Minibinder variants against a bacteriophage tail tube protein

The target is a bacteriophage tail tube protein from Desulfovibrionaceae.

Target sequence: MPQITGKAIIKVDGNQWRTTDGCKLHPGGVEREPKVGGGKVHGYNEKTKAPELDASVYHTKDTDLTAINAIKNATVIFESDTGDRYLLRNAWVGSQEALDAENGTVGVKMSAESCERL

Starting binder sequence: SAAERERRGYARVRSEWRILRREARRRIADARRASSENLAKDAASLLNDTRDILQKLKRKNRKSPRIVRLVDRYLRQLAELERELRRVRREINQ

The predicted pose of the binder on its target:
Amino acid sequence: MPQITGKAIIKVDGNQWRTTDGCKLHPGGVEREPKVGGGKVHGYNEKTKAPELDASVYHTKDTDLTAINAIKNATVIFESDTGDRYLLRNAWVGSQEALDAENGTVGVKMSAESCERL
Amino acid sequence: SAAERERRGYARVRSEWRILRREARRRIADARRASSENLAKDAASLLNDTRDILQKLKRKNRKSPRIVRLVDRYLRQLAELERELRRVRREINQ
Repeated sequence: MPQITGKAIIKVDGNQWRTTDGCKLHPGGVEREPKVGGGKVHGYNEKTKAPELDASVYHTKDTDLTAINAIKNATVIFESDTGDRYLLRNAWVGSQEALDAENGTVGVKMSAESCERL
Repeated sequence: SAAERERRGYARVRSEWRILRREARRRIADARRASSENLAKDAASLLNDTRDILQKLKRKNRKSPRIVRLVDRYLRQLAELERELRRVRREINQ
């Protein structure tokens, strides 16, 4: 029975972020959209989707939210507990959610120029 | 089969090293070109992560002498990149 991913480690420029287990990685790539009309499917077009990484980062006294929000050209390594690794090149923080004081987390959304499976 | 697992493991080690070396060399070159200690620190961080990854690959494949020898070769090549980065950092700080 194969192991299913349940945990991940995120390192941003060599610093391991303290995250929940709920991190999400979308490696990006080509998406195809069907084009329809007159009761028929006529074809599809292609669109490029940038890689995305969603993380809930635990906030401690050492967490610098302004520094996180300023990240622009980071190298990110995403490693699953199944042993898969992904390298995100030239990643940036696209948005940062408000600090959730109840759960002690900050949602951080990153995008990247590329995502390569190692 | 055991032969197939070793072949896949060998290919994985080669692939991971190729990608990581390429990125490390790019970062070292960028640090030198810009004469930037911050970029050199970024390169150093990637080299440290790469060493950790190679050690994990070595442990995972410890029963394959062929793969262990491959990883040890890559660790020697990584040491060369670490020396190159130290030279770059000295140049930046002159």

All structures and binding outcomes here are computed predictions, not measurements.

1. The R27S/D49S mutant is set against the starting binder, the first working design, and its predicted binding is far weaker. Binder R27, on helix 1, hydrogen-bonds to target T75, while D49, on helix 2, forms a salt bridge with target K11 and rests against target I77. The mutant has no reliable pose. Serine cannot replace that charge pair, but either substitution could be responsible.

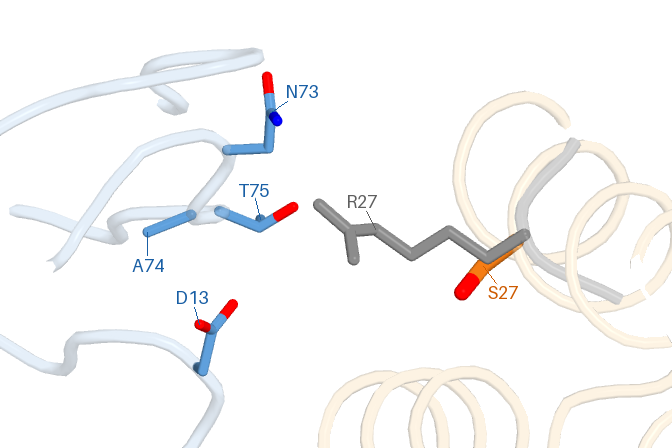
R27S, overlaid on the earlier pose, with the old side chain gray, the new one orange, and target D13, N73, A74 and T75 blue. Each close-up shows one of several predicted models, with close polar atoms joined by dashes; some don't hold up in repeat predictions, and the text doesn't count them.

2. The predicted affinity conferred by K56N falls far behind that of the working design. Binder K56, on helix 2, pairs with target E79. Asparagine is shorter and neutral, and the mutant cannot be placed with confidence, which suggests that this salt bridge is an important anchor.

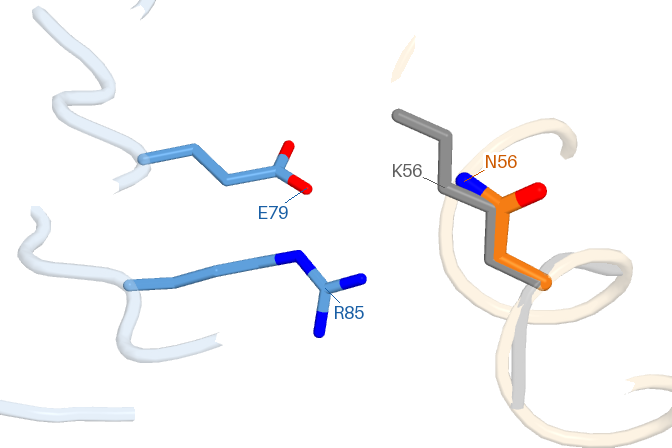
K56N, overlaid on the earlier pose, with target E79 and R85.

3. Mutant R12K/R22Y shows a large loss in predicted affinity. On binder helix 1, R12 hydrogen-bonds to the backbone of target G83, close to the like charge of target R85, and R22 forms a salt bridge with target E116. No dependable pose emerges. Lysine keeps the charge with fewer hydrogen-bonding options and tyrosine gives it up, so both may contribute.

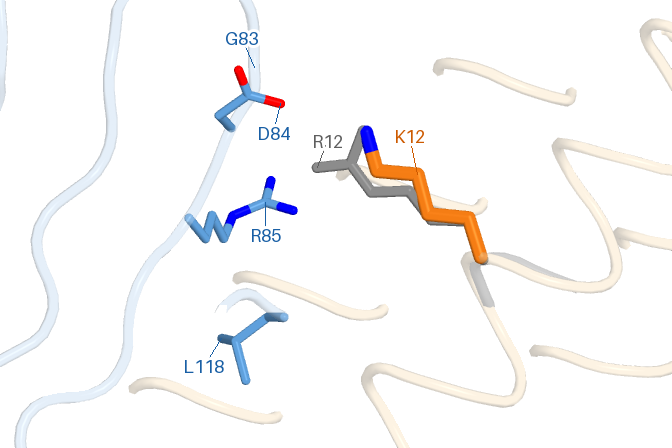
R12K, overlaid on the earlier pose, with target G83, D84, R85 and L118.

4. As a result of R27I/L57E, predicted affinity rises sharply. On binder helix 2, L57 only grazes target R85, whereas E57 forms a salt bridge with it. On helix 1, I27 gives up the hydrogen bond to target T75 and hardly reaches that residue. The new charge pair is a plausible cause, though neither substitution is tested alone. Both are carried forward.

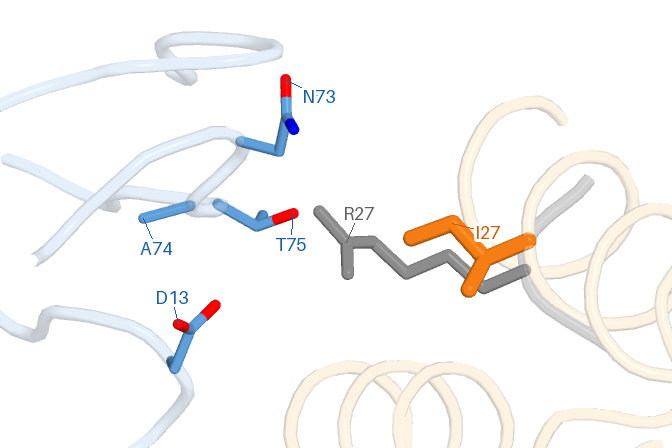
R27I beside target D13, N73, A74 and T75.

5. E16S/D30S, applied to the working design, yields a tighter predicted binder. On binder helix 1, S16 keeps the contact with target L118 but loses the salt bridge from E16 to target R85. Position 30 has no stable target contact before or after. The contacts do not explain the gain. Both substitutions join the working design.

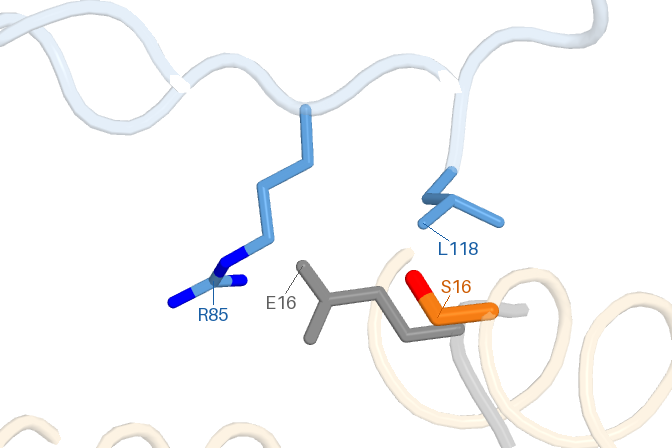
E16S beside target R85 and L118.

6. The I53D mutant is compared with the working design, and its modelled binding is far poorer. Binder I53, on helix 2, lies against target R85, but D53 makes no lasting contact despite its complementary charge. The pose shifts, and binder S45, D49 and D52 lose their contacts with target D13, I77 and K11, respectively. This spot seems to need nonpolar bulk against the arginine.

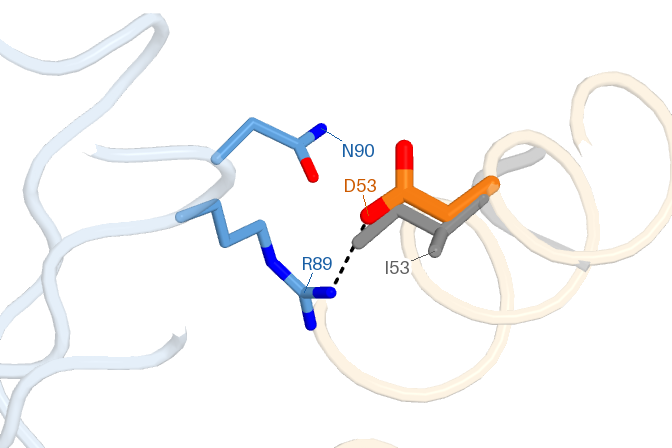
I53D, with the old binder overlaid on the new pose, and target R89 and N90.

7. The computed affinity of D42N/D49G trails that of the working design. On binder helix 2, N42 trades a like-charge approach to target D13 for a hydrogen bond to the backbone of target N73. G49 loses both the salt bridge to target K11 and the packing against target I77. Those losses may outweigh any benefit at 42, but the effects are not separated.

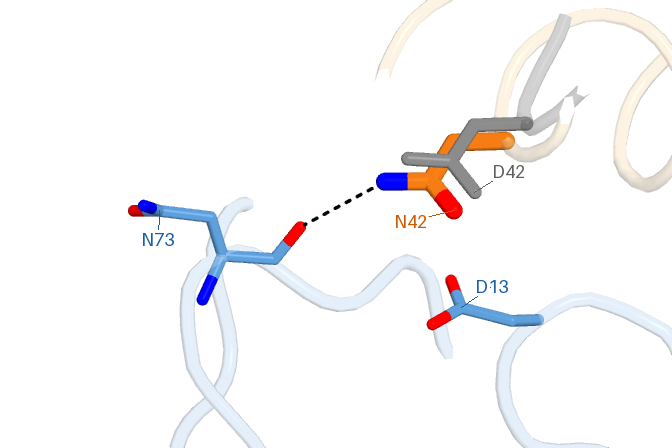
D42N beside target D13 and N73.

8. Mutant S16A/E23Q shows essentially no change in predicted affinity. The pose shifts: on binder helix 1, A16 only brushes target L118 and its neighbours, and Q23 leaves target L87 and R89 to hydrogen-bond with target D13 and the N73 backbone. Binder S15 gains a hydrogen bond to target E116, while binder R12 loses the salt bridge it now makes to target D84. Gains and losses appear to cancel, and the working design stands.

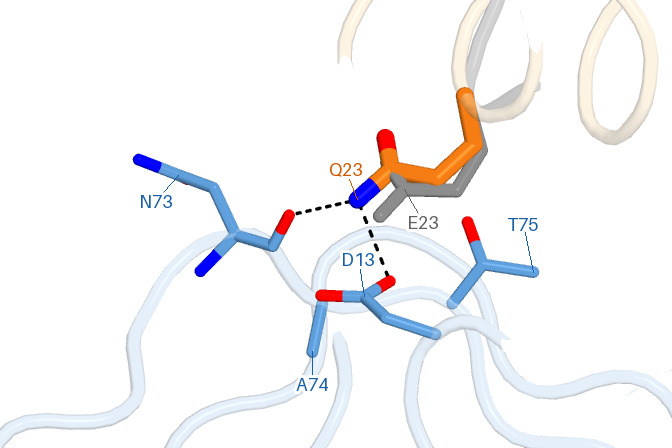
E23Q, with the old binder overlaid on the new pose, and target D13, N73, A74 and T75.

9. As a result of E57Y, predicted affinity is lost. On binder helix 2, the salt bridge to target R85 gives way to a hydrogen bond with the backbone of target L118. Binder I19, E23 and D42 gain contacts, but R12 and D52 lose salt bridges and S45 loses a hydrogen bond. The cost may come from accommodating a bulky ring as well as from removing the charge.

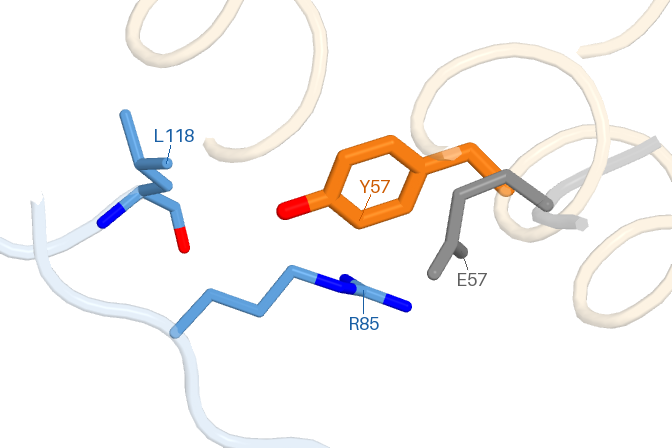
E57Y beside target R85 and L118.

10. I19V/E23M yields a much looser predicted binder. In the working design, helix 1 sets I19 against target E116 and L118, and E23 against target L87 and R89. The mutant docks differently, with V19 on target T75 and L87, and M23 on target D13, G14, T75 and I77. The original pair probably helps hold the helix in register, though their separate roles are unresolved.

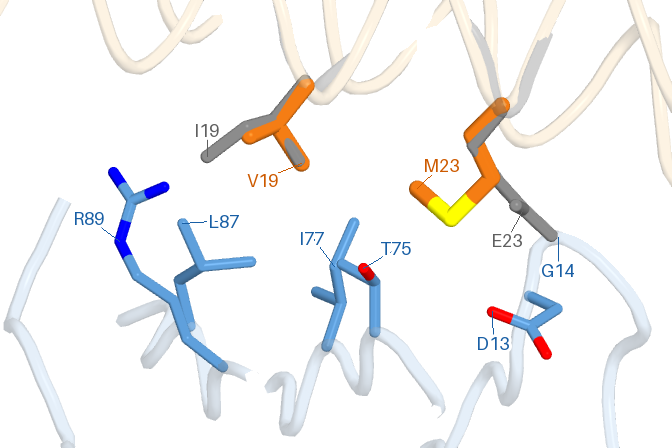
I19V/E23M, with the old binder overlaid on the new pose, and target D13, G14, T75, I77, L87 and R89.

11. The S16W/S45H mutant is set against the working design, and its predicted binding is far inferior. Binder S16, on helix 1, touches target L118, and S45, on helix 2, hydrogen-bonds to the backbone of target D13. The mutant has no trustworthy pose. Either ring may be too large for a site where a helix passes close to a target loop.

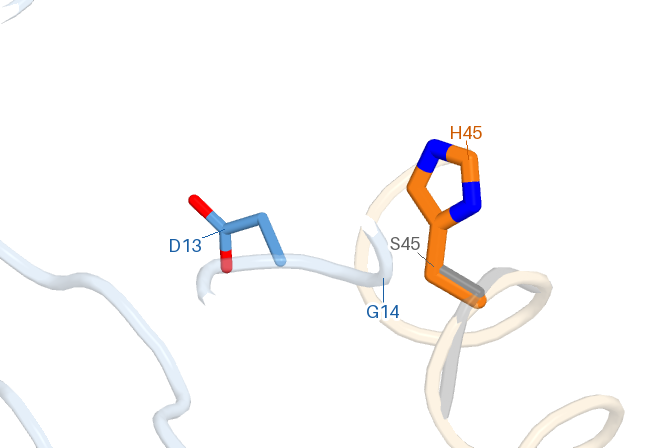
S45H beside target D13 and G14.

12. The affinity expected from S16D/I19L lies far below that of the working design. On binder helix 1, S16 and I19 both meet target L118, and I19 also meets target E116. No convincing pose remains. Aspartate may be poorly suited beside the target leucine, or the different branching at 19 may spoil the fit.

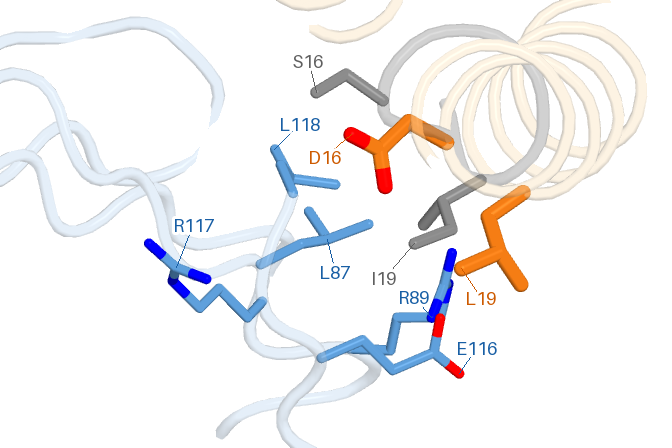
S16D/I19L beside target L87, R89, E116, R117 and L118.

13. Mutant E23D/R26H shows a loss in computed affinity. Binder E23 and R26, on helix 1, both rest on target R89, the arginine despite its like charge. The mutant adopts another pose, where H26 hydrogen-bonds to target T75 and D23 lies against target L87 and E116. Bringing two acids together may be costly, but the rearrangement obscures the cause.

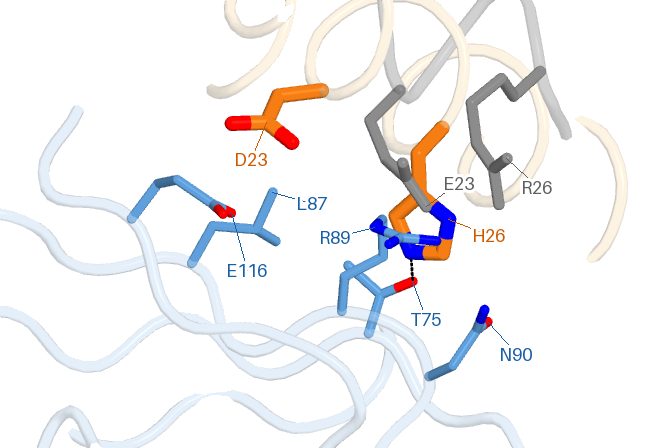
E23D/R26H beside target T75, L87, R89, N90 and E116.

14. With R12I/I19M, predicted affinity drops steeply. In the working design, R12 on helix 1 forms a salt bridge with target D84 and a hydrogen bond to the backbone of target L118, while I19 sits against target E116 and L118. The mutant cannot be reliably positioned. Isoleucine can make neither polar bond, and flexible methionine may fit less well at 19; either could account for the loss.

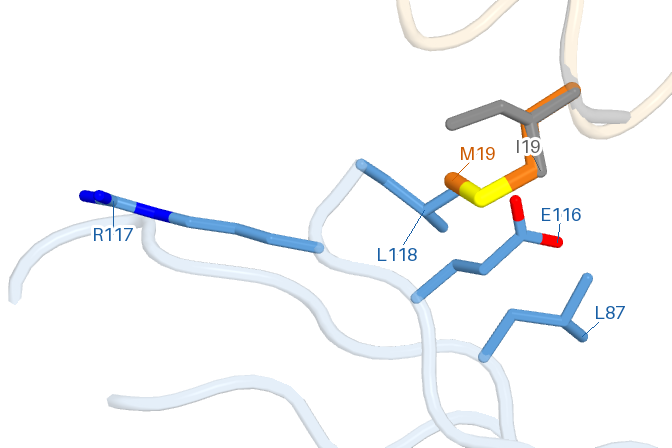
I19M, overlaid on the earlier pose, with target L87, E116, R117 and L118.

15. I53K, applied to the working design, yields a far looser modelled binder. It puts a positive charge on binder helix 2 where isoleucine meets target R85, and no credible pose results. Repulsion may contribute, but aspartate also fares badly here, so lost nonpolar packing is the likelier shared explanation.

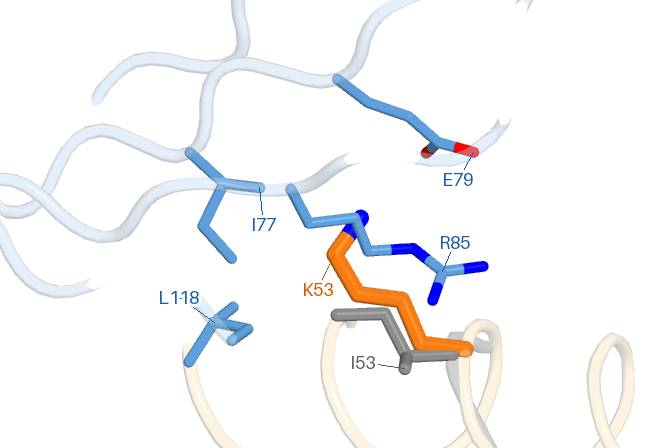
I53K, overlaid on the earlier pose, with target I77, E79, R85 and L118.

16. The S45A/E57L mutant is compared with the working design, and its predicted binding is about the same. On binder helix 2, A45 loses the hydrogen bond to target D13 and L57 the salt bridge to target R85, each leaving only a glancing contact. Binder D52 also loses its bridge to target K11. Either these bonds matter little or a benefit from alanine offsets their loss. Neither substitution is kept.

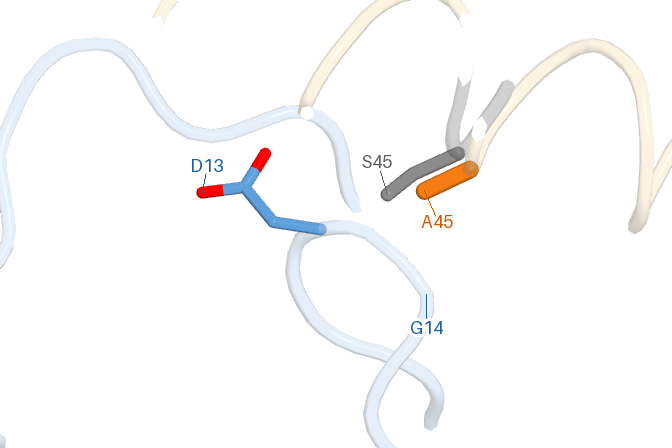
S45A beside target D13 and G14.

17. The predicted affinity conferred by L46K falls far short of the working design's. Binder L46, on helix 2, only skims target T75 and I77, yet the lysine mutant has no dependable pose. Partly burying a charge beside these uncharged residues may be costly, or leucine may support the binder's own fold.

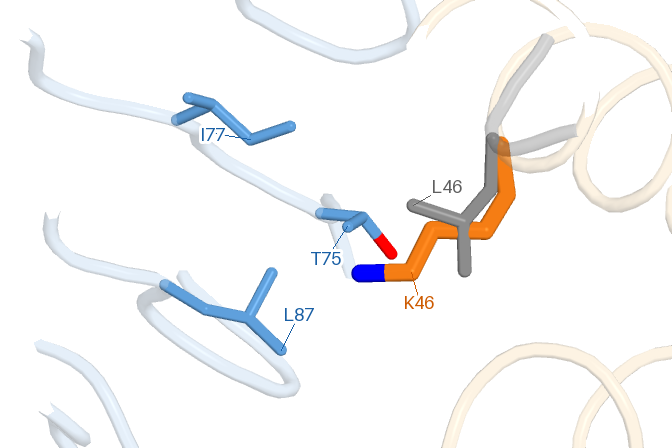
L46K, overlaid on the earlier pose, with target T75, I77 and L87.

18. Mutant S45G shows a gain in predicted affinity. On binder helix 2, G45 gives up the hydrogen bond to the backbone of target D13 and only lightly meets target D13 and G14. Binder L46 now packs against target T75 and D49 against target K11, although R12 loses its bridge to target D84. Removing the side chain plausibly lets the helix settle closer. S45G is carried forward.

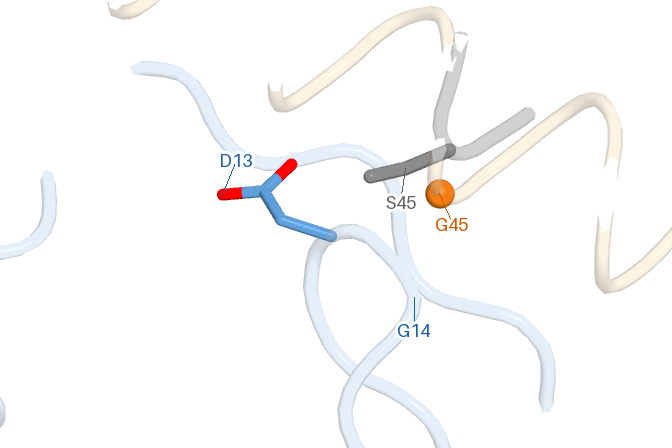
S45G beside target D13 and G14.

The best design overall carries E16S/R27I/D30S/S45G/L57E. Its predicted binding is far stronger than that of the starting binder, and its interface is modelled with confidence.

Final binder sequence: SAAERERRGYARVRSSWRILRREARRIIASARRASSENLAKDAAGLLNDTRDILQKEKRKNRKSPRIVRLVDRYLRQLAELERELRRVRREINQ

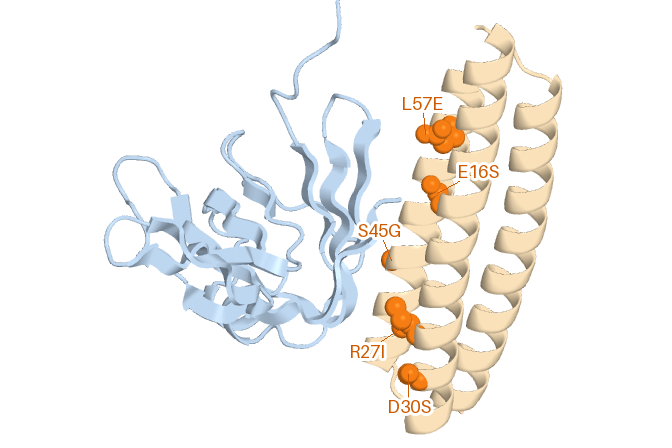
The whole final complex, with the target pale blue, the binder pale orange, and side chains that differ from the start as orange spheres.

The predictions favor two helices laid across the target's strands, with nonpolar contacts flanked by complementary charges. On binder helix 2, single substitutions give the clearest evidence. They favor hydrophobic L46 and I53 against target T75 and R85, positive K56 opposite target E79, and glycine at 45 beside the target's D13–G14 loop. Binder acids at 49 and 52 pair with target K11, and one at 57 pairs with target R85. Their individual worth is less certain: D49 changes only alongside other positions, and one mutant loses the bridges from both 52 and 57 at no net predicted cost.

On binder helix 1, the evidence comes from paired substitutions. The favored arrangement has R12 available for polar bonds around target G83 and D84, and a small residue at 16 joining nonpolar I19 and L20 around target L118. Binder R22 pairs with target E116, the long side chains of E23 and R26 lie along target R89, and position 27 need not hydrogen-bond to the target.

The predictions argue against charge at binder 46 or 53, a short neutral residue at 56 and tyrosine at 57. More tentatively, they disfavor rings at 16 or 45, removing the acid at 49, and even conservative replacements of I19. An extra polar bond does not by itself make a better design here, since every retained mutant gives one up while predicted binding improves.